The starting design is a nanobody that sits against the strands and loops of a DUF1905 domain-containing protein from Actinomycetes.

Target sequence: MKPSFEFTSELTPWESKPSVYFLQVPPDVGANVNDVPTPPRGFGSIAVEVTIGGSTWNTSIFPISSEPDSFFLPVKAAVRRAEGLDEGDLVHATIQLV

Starting nanobody: DVQLVESGGGLVQPGGSLRLSCAASGFTFTIYAQGWFRQAPGKEREFIGAIIVEEGIIFYAVSVKGRFTISRDNSKNTLYLQMNSLRPEDTAVYYCAAQVDYYGPGYEQELYWGQGTLVTVSS

The binder's Ala33, Phe37, Phe47, Ala50, Ala97 and Leu111 gather around Phe43, on a target loop. CDR2 lies across the target's Trp14, Val20, Phe62, Phe72 and Pro74, while the CDR3 backbone hydrogen-bonds to target Pro40 and Gly42. Numbering is sequential along each chain, with no antibody scheme.

All structures and effects on binding here are computed predictions, not measurements. Each candidate is compared with the template, the best design so far.

## Serine at 59

What does p.Phe59Ser do to a CDR2 position whose ring rests on target Phe62? It is expected to reduce affinity. No reliable pose emerges, but a small polar serine probably cannot replace the packing between two aromatic rings.

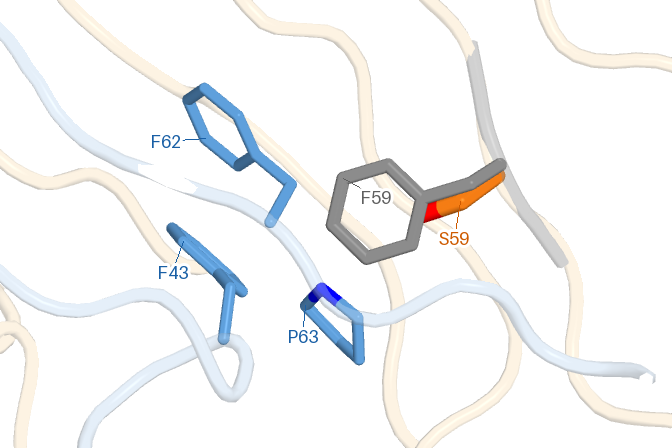
The p.Phe59Ser variant is laid onto the template's pose, with the old side chain gray, the new one orange, and target Phe43, Phe62 and Pro63 blue. The close-ups each come from a single predicted structure, whose polar contacts are dashed; some don't hold up in repeat predictions, and the text doesn't count them.

## Histidine at 32

Tyr32 in CDR1 has no consistent partner on the target, so what comes of p.Tyr32His? The modelled interaction gets much stronger, and this becomes the template.

His32 lies against target Thr59 and Ser60, hydrogen-bonding to the serine's backbone and side chain. The pose shifts, bringing binder Ala33 to target Phe62, Gln99 to Phe43 and Tyr107 to Asn58, while some other contacts lapse. Histidine's compact polar ring seems to suit this strand, though the repositioning may also contribute.

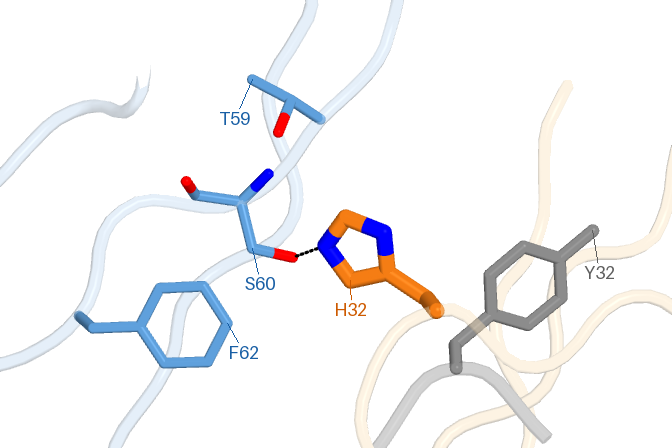
The p.Tyr32His change is shown with target Thr59, Ser60 and Phe62.

## Proline at 107

Tyr107 in CDR3 now touches target Asn58 and Val98. How does p.Tyr107Pro fare? Predicted affinity falls sharply, and the binder cannot be placed with confidence. Proline removes the aromatic surface and constrains the backbone, either of which could unsettle the loop.

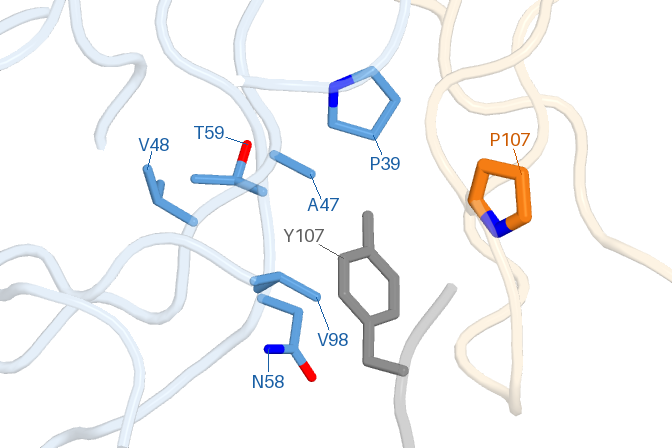
The p.Tyr107Pro variant is overlaid on the template's pose near target Asn58, Thr59 and Val98.

## Arginine at 54

What follows from p.Glu54Arg, where the CDR2 glutamate only grazes target Lys76? The change is expected to reduce affinity greatly. There is no dependable pose to inspect, but placing a positive charge near the lysine may cause repulsion.

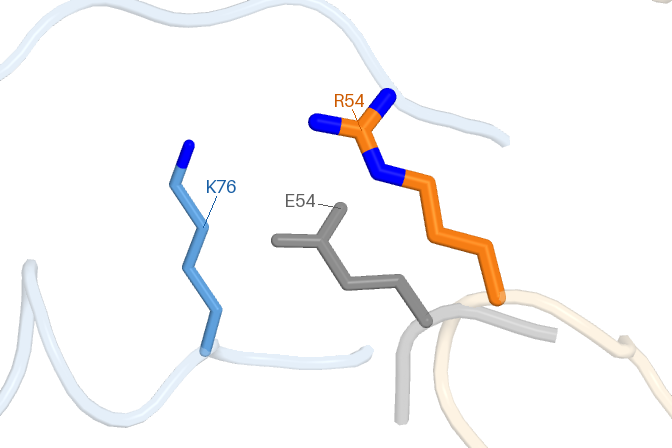
Target Lys76 appears beside p.Glu54Arg.

## Valine at 98

Ala98 in CDR3 hardly reaches target Phe43. What is the effect of p.Ala98Val? The modelled interaction gets much weaker.

Valine still only brushes Phe43, while binder Gln99 gains a hydrogen bond to target Ser45 and binder Leu111 meets Phe43. These contacts do not explain the loss.

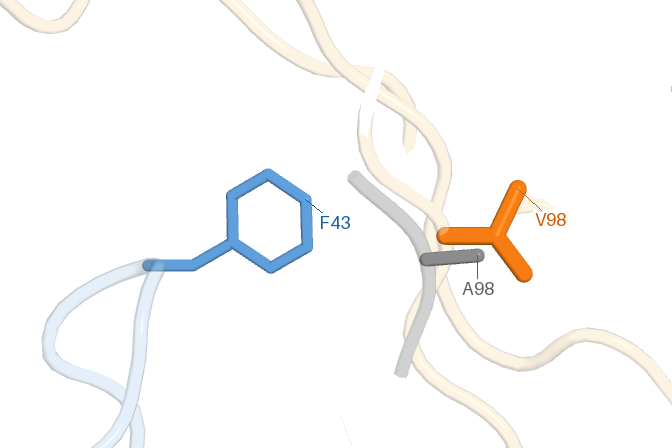
The p.Ala98Val change is drawn with target Phe43.

## Aspartate at 55

Glu55 in CDR2 leans on target Pro74. Does p.Glu55Asp, the same charge on a shorter side chain, matter? A large drop in affinity is expected. Aspartate keeps the Pro74 contact, so the cause is unclear, although glutamate's reach may be important.

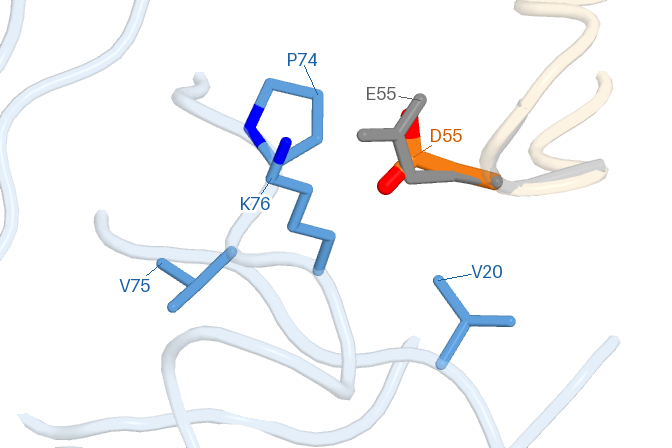
Target Val20, Pro74 and Lys76 surround p.Glu55Asp.

## Asparagine at 107

What happens when p.Tyr107Asn replaces the ring lying on target Asn58 and Val98 with an amide? The modelled interaction weakens markedly, and no trustworthy pose remains. Asparagine is polar but probably lacks the broad packing surface that tyrosine supplies.

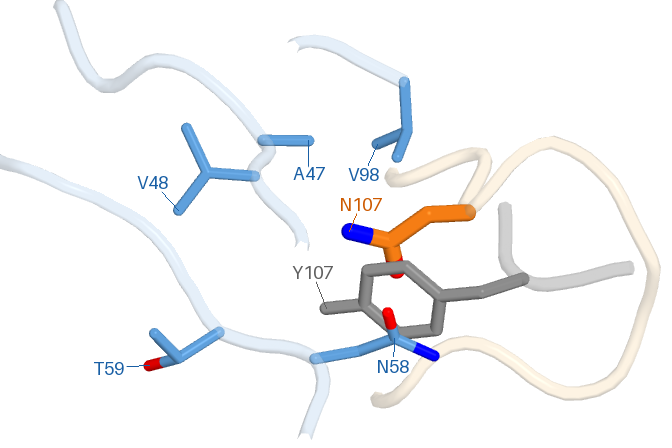
The p.Tyr107Asn change is seen among target Ala47, Asn58, Thr59 and Val98.

## Leucine at 99

Gln99 in CDR3 sits against target Phe43. Where does p.Gln99Leu lead? It is expected to enhance affinity, and it joins His32 in the template.

Leu99 contacts both Arg41 and Phe43 of the target, as binder Leu111 now does, while binder Ala33 leaves Phe43. A medium-sized hydrocarbon side chain plausibly suits the phenyl ring and the arginine's nonpolar stem better than an amide does.

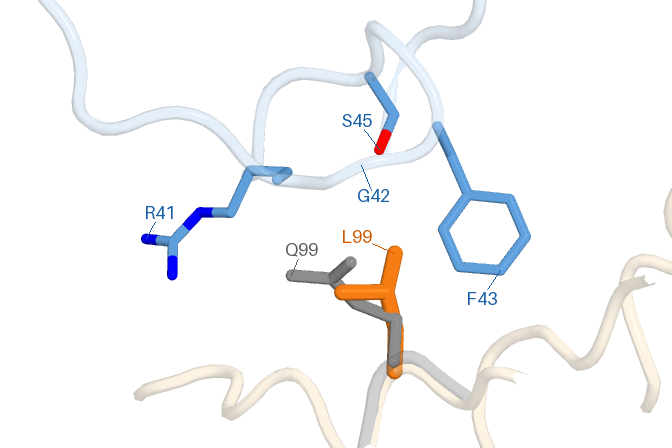
Target Arg41, Gly42, Phe43 and Ser45 frame p.Gln99Leu.

## Glutamate at 111

With Leu111 of CDR3 touching target Arg41 and Phe43, what does p.Leu111Glu bring? The modelled interaction gets stronger, and the change is carried forward with His32 and Leu99.

Glu111 keeps both contacts and adds hydrogen bonds to the backbone of target Gly42 and Phe43. Its carboxylate probably secures that loop, perhaps helped by the nearby arginine's charge. Binder Leu99 also reaches target Phe62, and binder Trp113 meets Gly42. In exchange, binder Phe47 leaves Phe43, and His32 holds target Ser60 only through the serine's backbone.

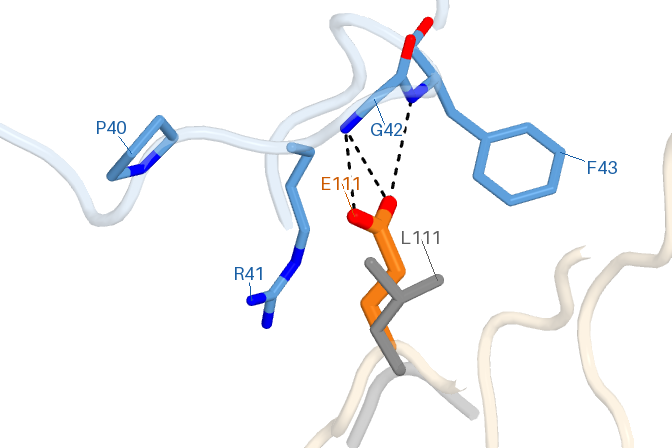
The p.Leu111Glu change is shown against target Pro40, Arg41, Gly42 and Phe43.

## Tryptophan at 55

Binder Glu55 touches target Pro74, and its backbone now hydrogen-bonds to target Lys17. How does p.Glu55Trp compare? Affinity is expected to decline.

Tryptophan retains those contacts and adds target Val20 and Lys76. Binder His32, however, trades its hydrogen bond to the Ser60 backbone for simple packing. That loss, or the missing negative charge near two lysines, may outweigh the added surface.

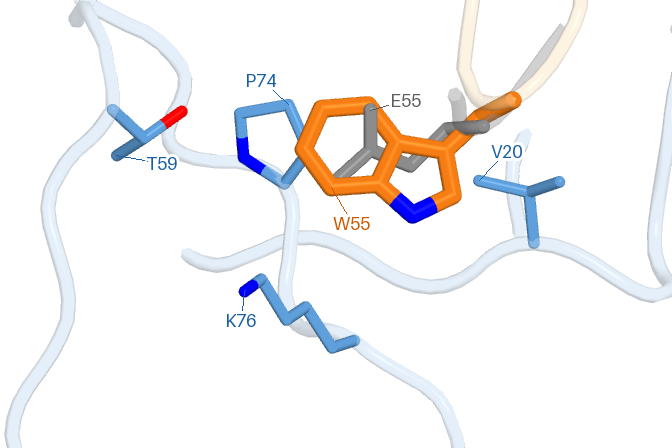
Target Val20, Pro74 and Lys76 are drawn around p.Glu55Trp.

## Aspartate at 35

Gly35 in CDR1 makes only glancing contact with target Phe43. What if p.Gly35Asp gives it a side chain? The result is a far weaker modelled interaction.

Asp35 presses on Phe43, and nearby packing rearranges: binder Phe47 regains that ring, but Ala97 loses it and Leu99 leaves target Phe62. Burying a charge in this hydrophobic pocket is likely to be costly.

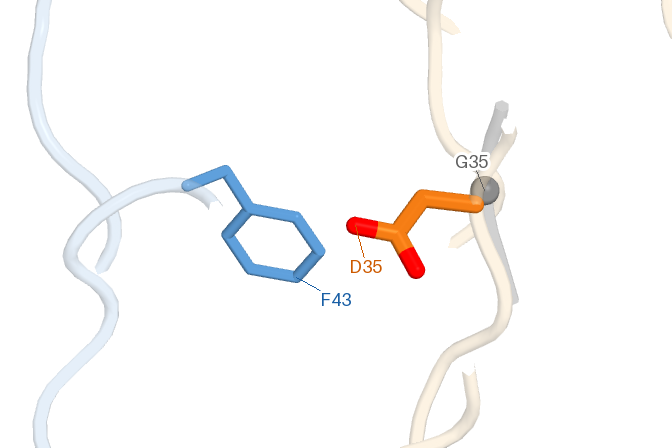
The p.Gly35Asp change appears next to target Phe43.

## Tyrosine at 52

How does the interface respond to p.Ile52Tyr, at a CDR2 residue nestled against target Phe62 and Phe72? The modelled interaction gets weaker.

Tyr52 keeps both partners, adds target Pro74 and hydrogen-bonds to the backbone of target Ser60, while binder Ile57 loses Pro74. The larger ring may crowd its neighbour, but the contacts, mostly gains, give no clear explanation.

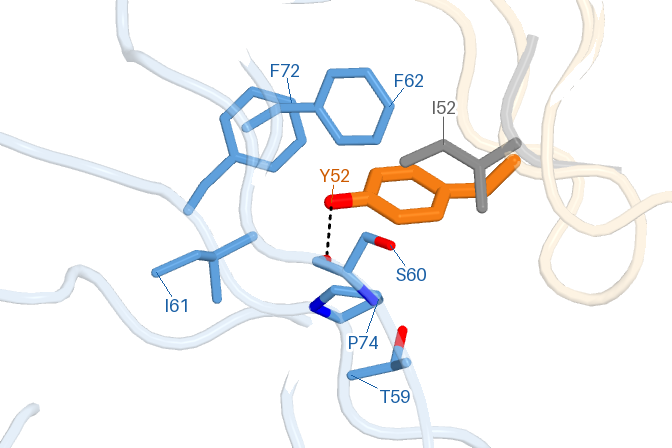
Target Ser60, Phe62, Phe72 and Pro74 flank p.Ile52Tyr.

## Threonine at 107

What does p.Tyr107Thr do in place of the ring that spans target Asn58 and Val98? It is expected to reduce affinity substantially.

Threonine finds no lasting contact, and binder Gln109 loses target Ala47, although binder Ile57 gains target Phe72. The short side chain apparently cannot bridge the gap that tyrosine fills.

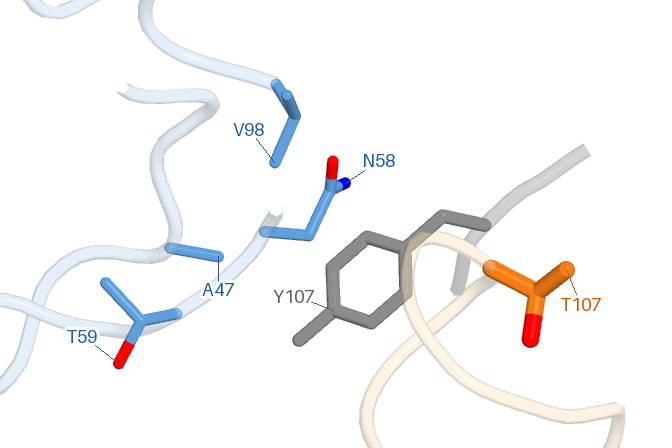
The p.Tyr107Thr change is pictured with target Ala47, Asn58 and Val98.

## Tryptophan at 99

Binder Leu99 touches both Phe43 and Phe62 on the target. What comes of p.Leu99Trp? The modelled interaction becomes much weaker.

Trp99 contacts target Arg41 and Phe43 but not Phe62. Despite gains elsewhere, binder Ala97 and Glu111 both lose their packing against Phe43, and Glu111 also loses its hydrogen bond to that residue's backbone. The indole seems too bulky to share the site.

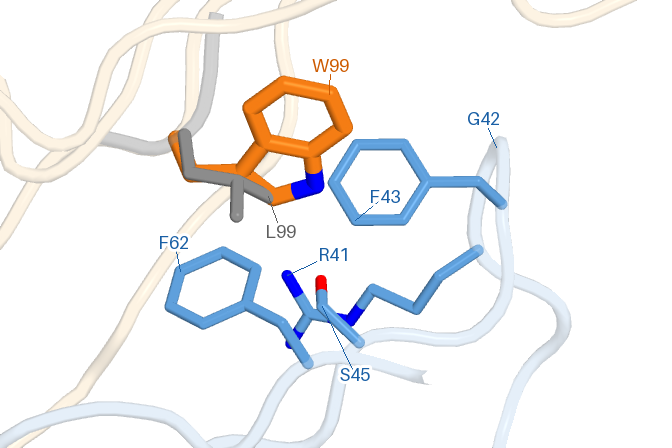
Target Arg41, Phe43 and Phe62 are shown around p.Leu99Trp.

## Tyrosine at 54

Binder Glu54 just skims target Lys76, so does p.Glu54Tyr make a difference? Predicted affinity is essentially unchanged, and the template keeps its glutamate.

Tyrosine settles against Lys76, and binder Leu99 picks up target Arg41. A negative charge thus looks dispensable here, which fits the idea that arginine's positive charge is the problem.

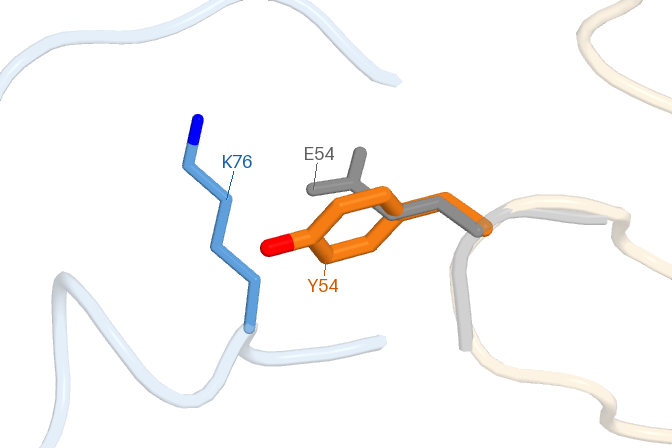
The p.Glu54Tyr change is drawn beside target Lys76.

## Serine at 107

How does p.Tyr107Ser play out, given the tyrosine's contacts with target Asn58 and Val98? The modelled interaction weakens.

Serine scarcely reaches Asn58, and binder Gln109 again loses target Ala47, pointing once more to the missing ring. Binder Ile57 gains target Phe72, as it does with threonine, but His32 also recovers a hydrogen bond to target Ser60, which may soften the loss.

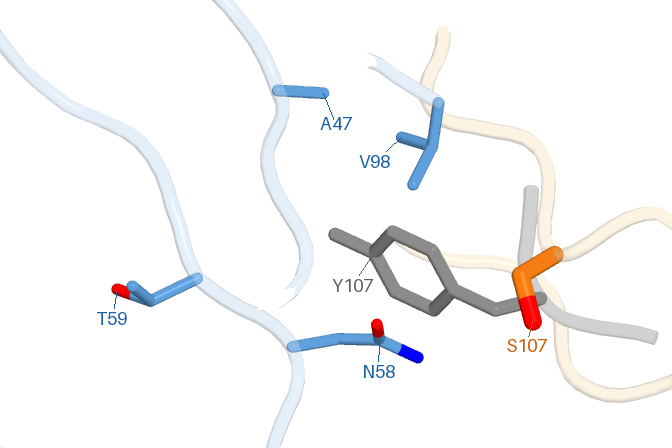
Target Ala47, Asn58, Thr59 and Val98 accompany p.Tyr107Ser.

## The design and its target

The best design combines p.Tyr32His, p.Gln99Leu and p.Leu111Glu. Its interface is confidently predicted, and its modelled interaction is far stronger than that of the starting design.

Final sequence: DVQLVESGGGLVQPGGSLRLSCAASGFTFTIHAQGWFRQAPGKEREFIGAIIVEEGIIFYAVSVKGRFTISRDNSKNTLYLQMNSLRPEDTAVYYCAALVDYYGPGYEQEEYWGQGTLVTVSS

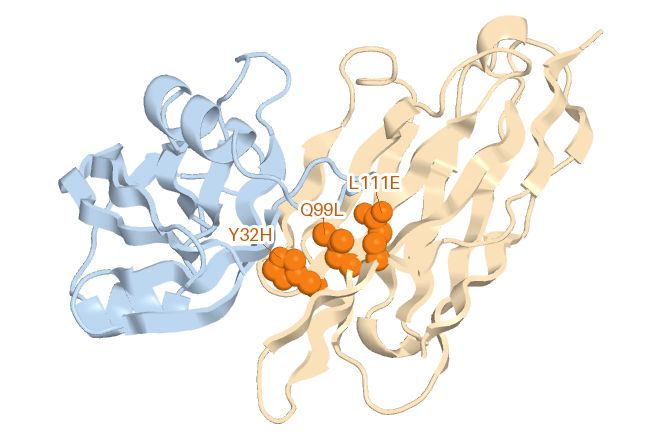
The whole final complex has the target in pale blue and the binder in pale orange, with side chains that differ from the start as orange spheres.

The predictions favor a hydrophobic pocket for target Phe43, built from binder Phe37, Ala50, Ala97 and a medium-sized nonpolar residue such as Leu99. They also favor polar side chains that reach the target's backbone: Glu111 at Gly42 and Phe43, and His32 at Ser60. In CDR2, hydrophobic Ile52, Ile57 and Phe59 cover the target patch around Trp14, Phe62 and Phe72, and glutamate is the best of the residues tried at 55. At binder position 107, tyrosine's large ring against target Asn58 and Val98 is preferred over every smaller replacement tried.

On the binder, the predictions argue against aspartate at 35, a positive charge at 54, serine at 59, and extra bulk at 52, 98 or 99. Added contacts alone are a poor guide here, since several larger side chains touch more of the target yet lower the expected affinity.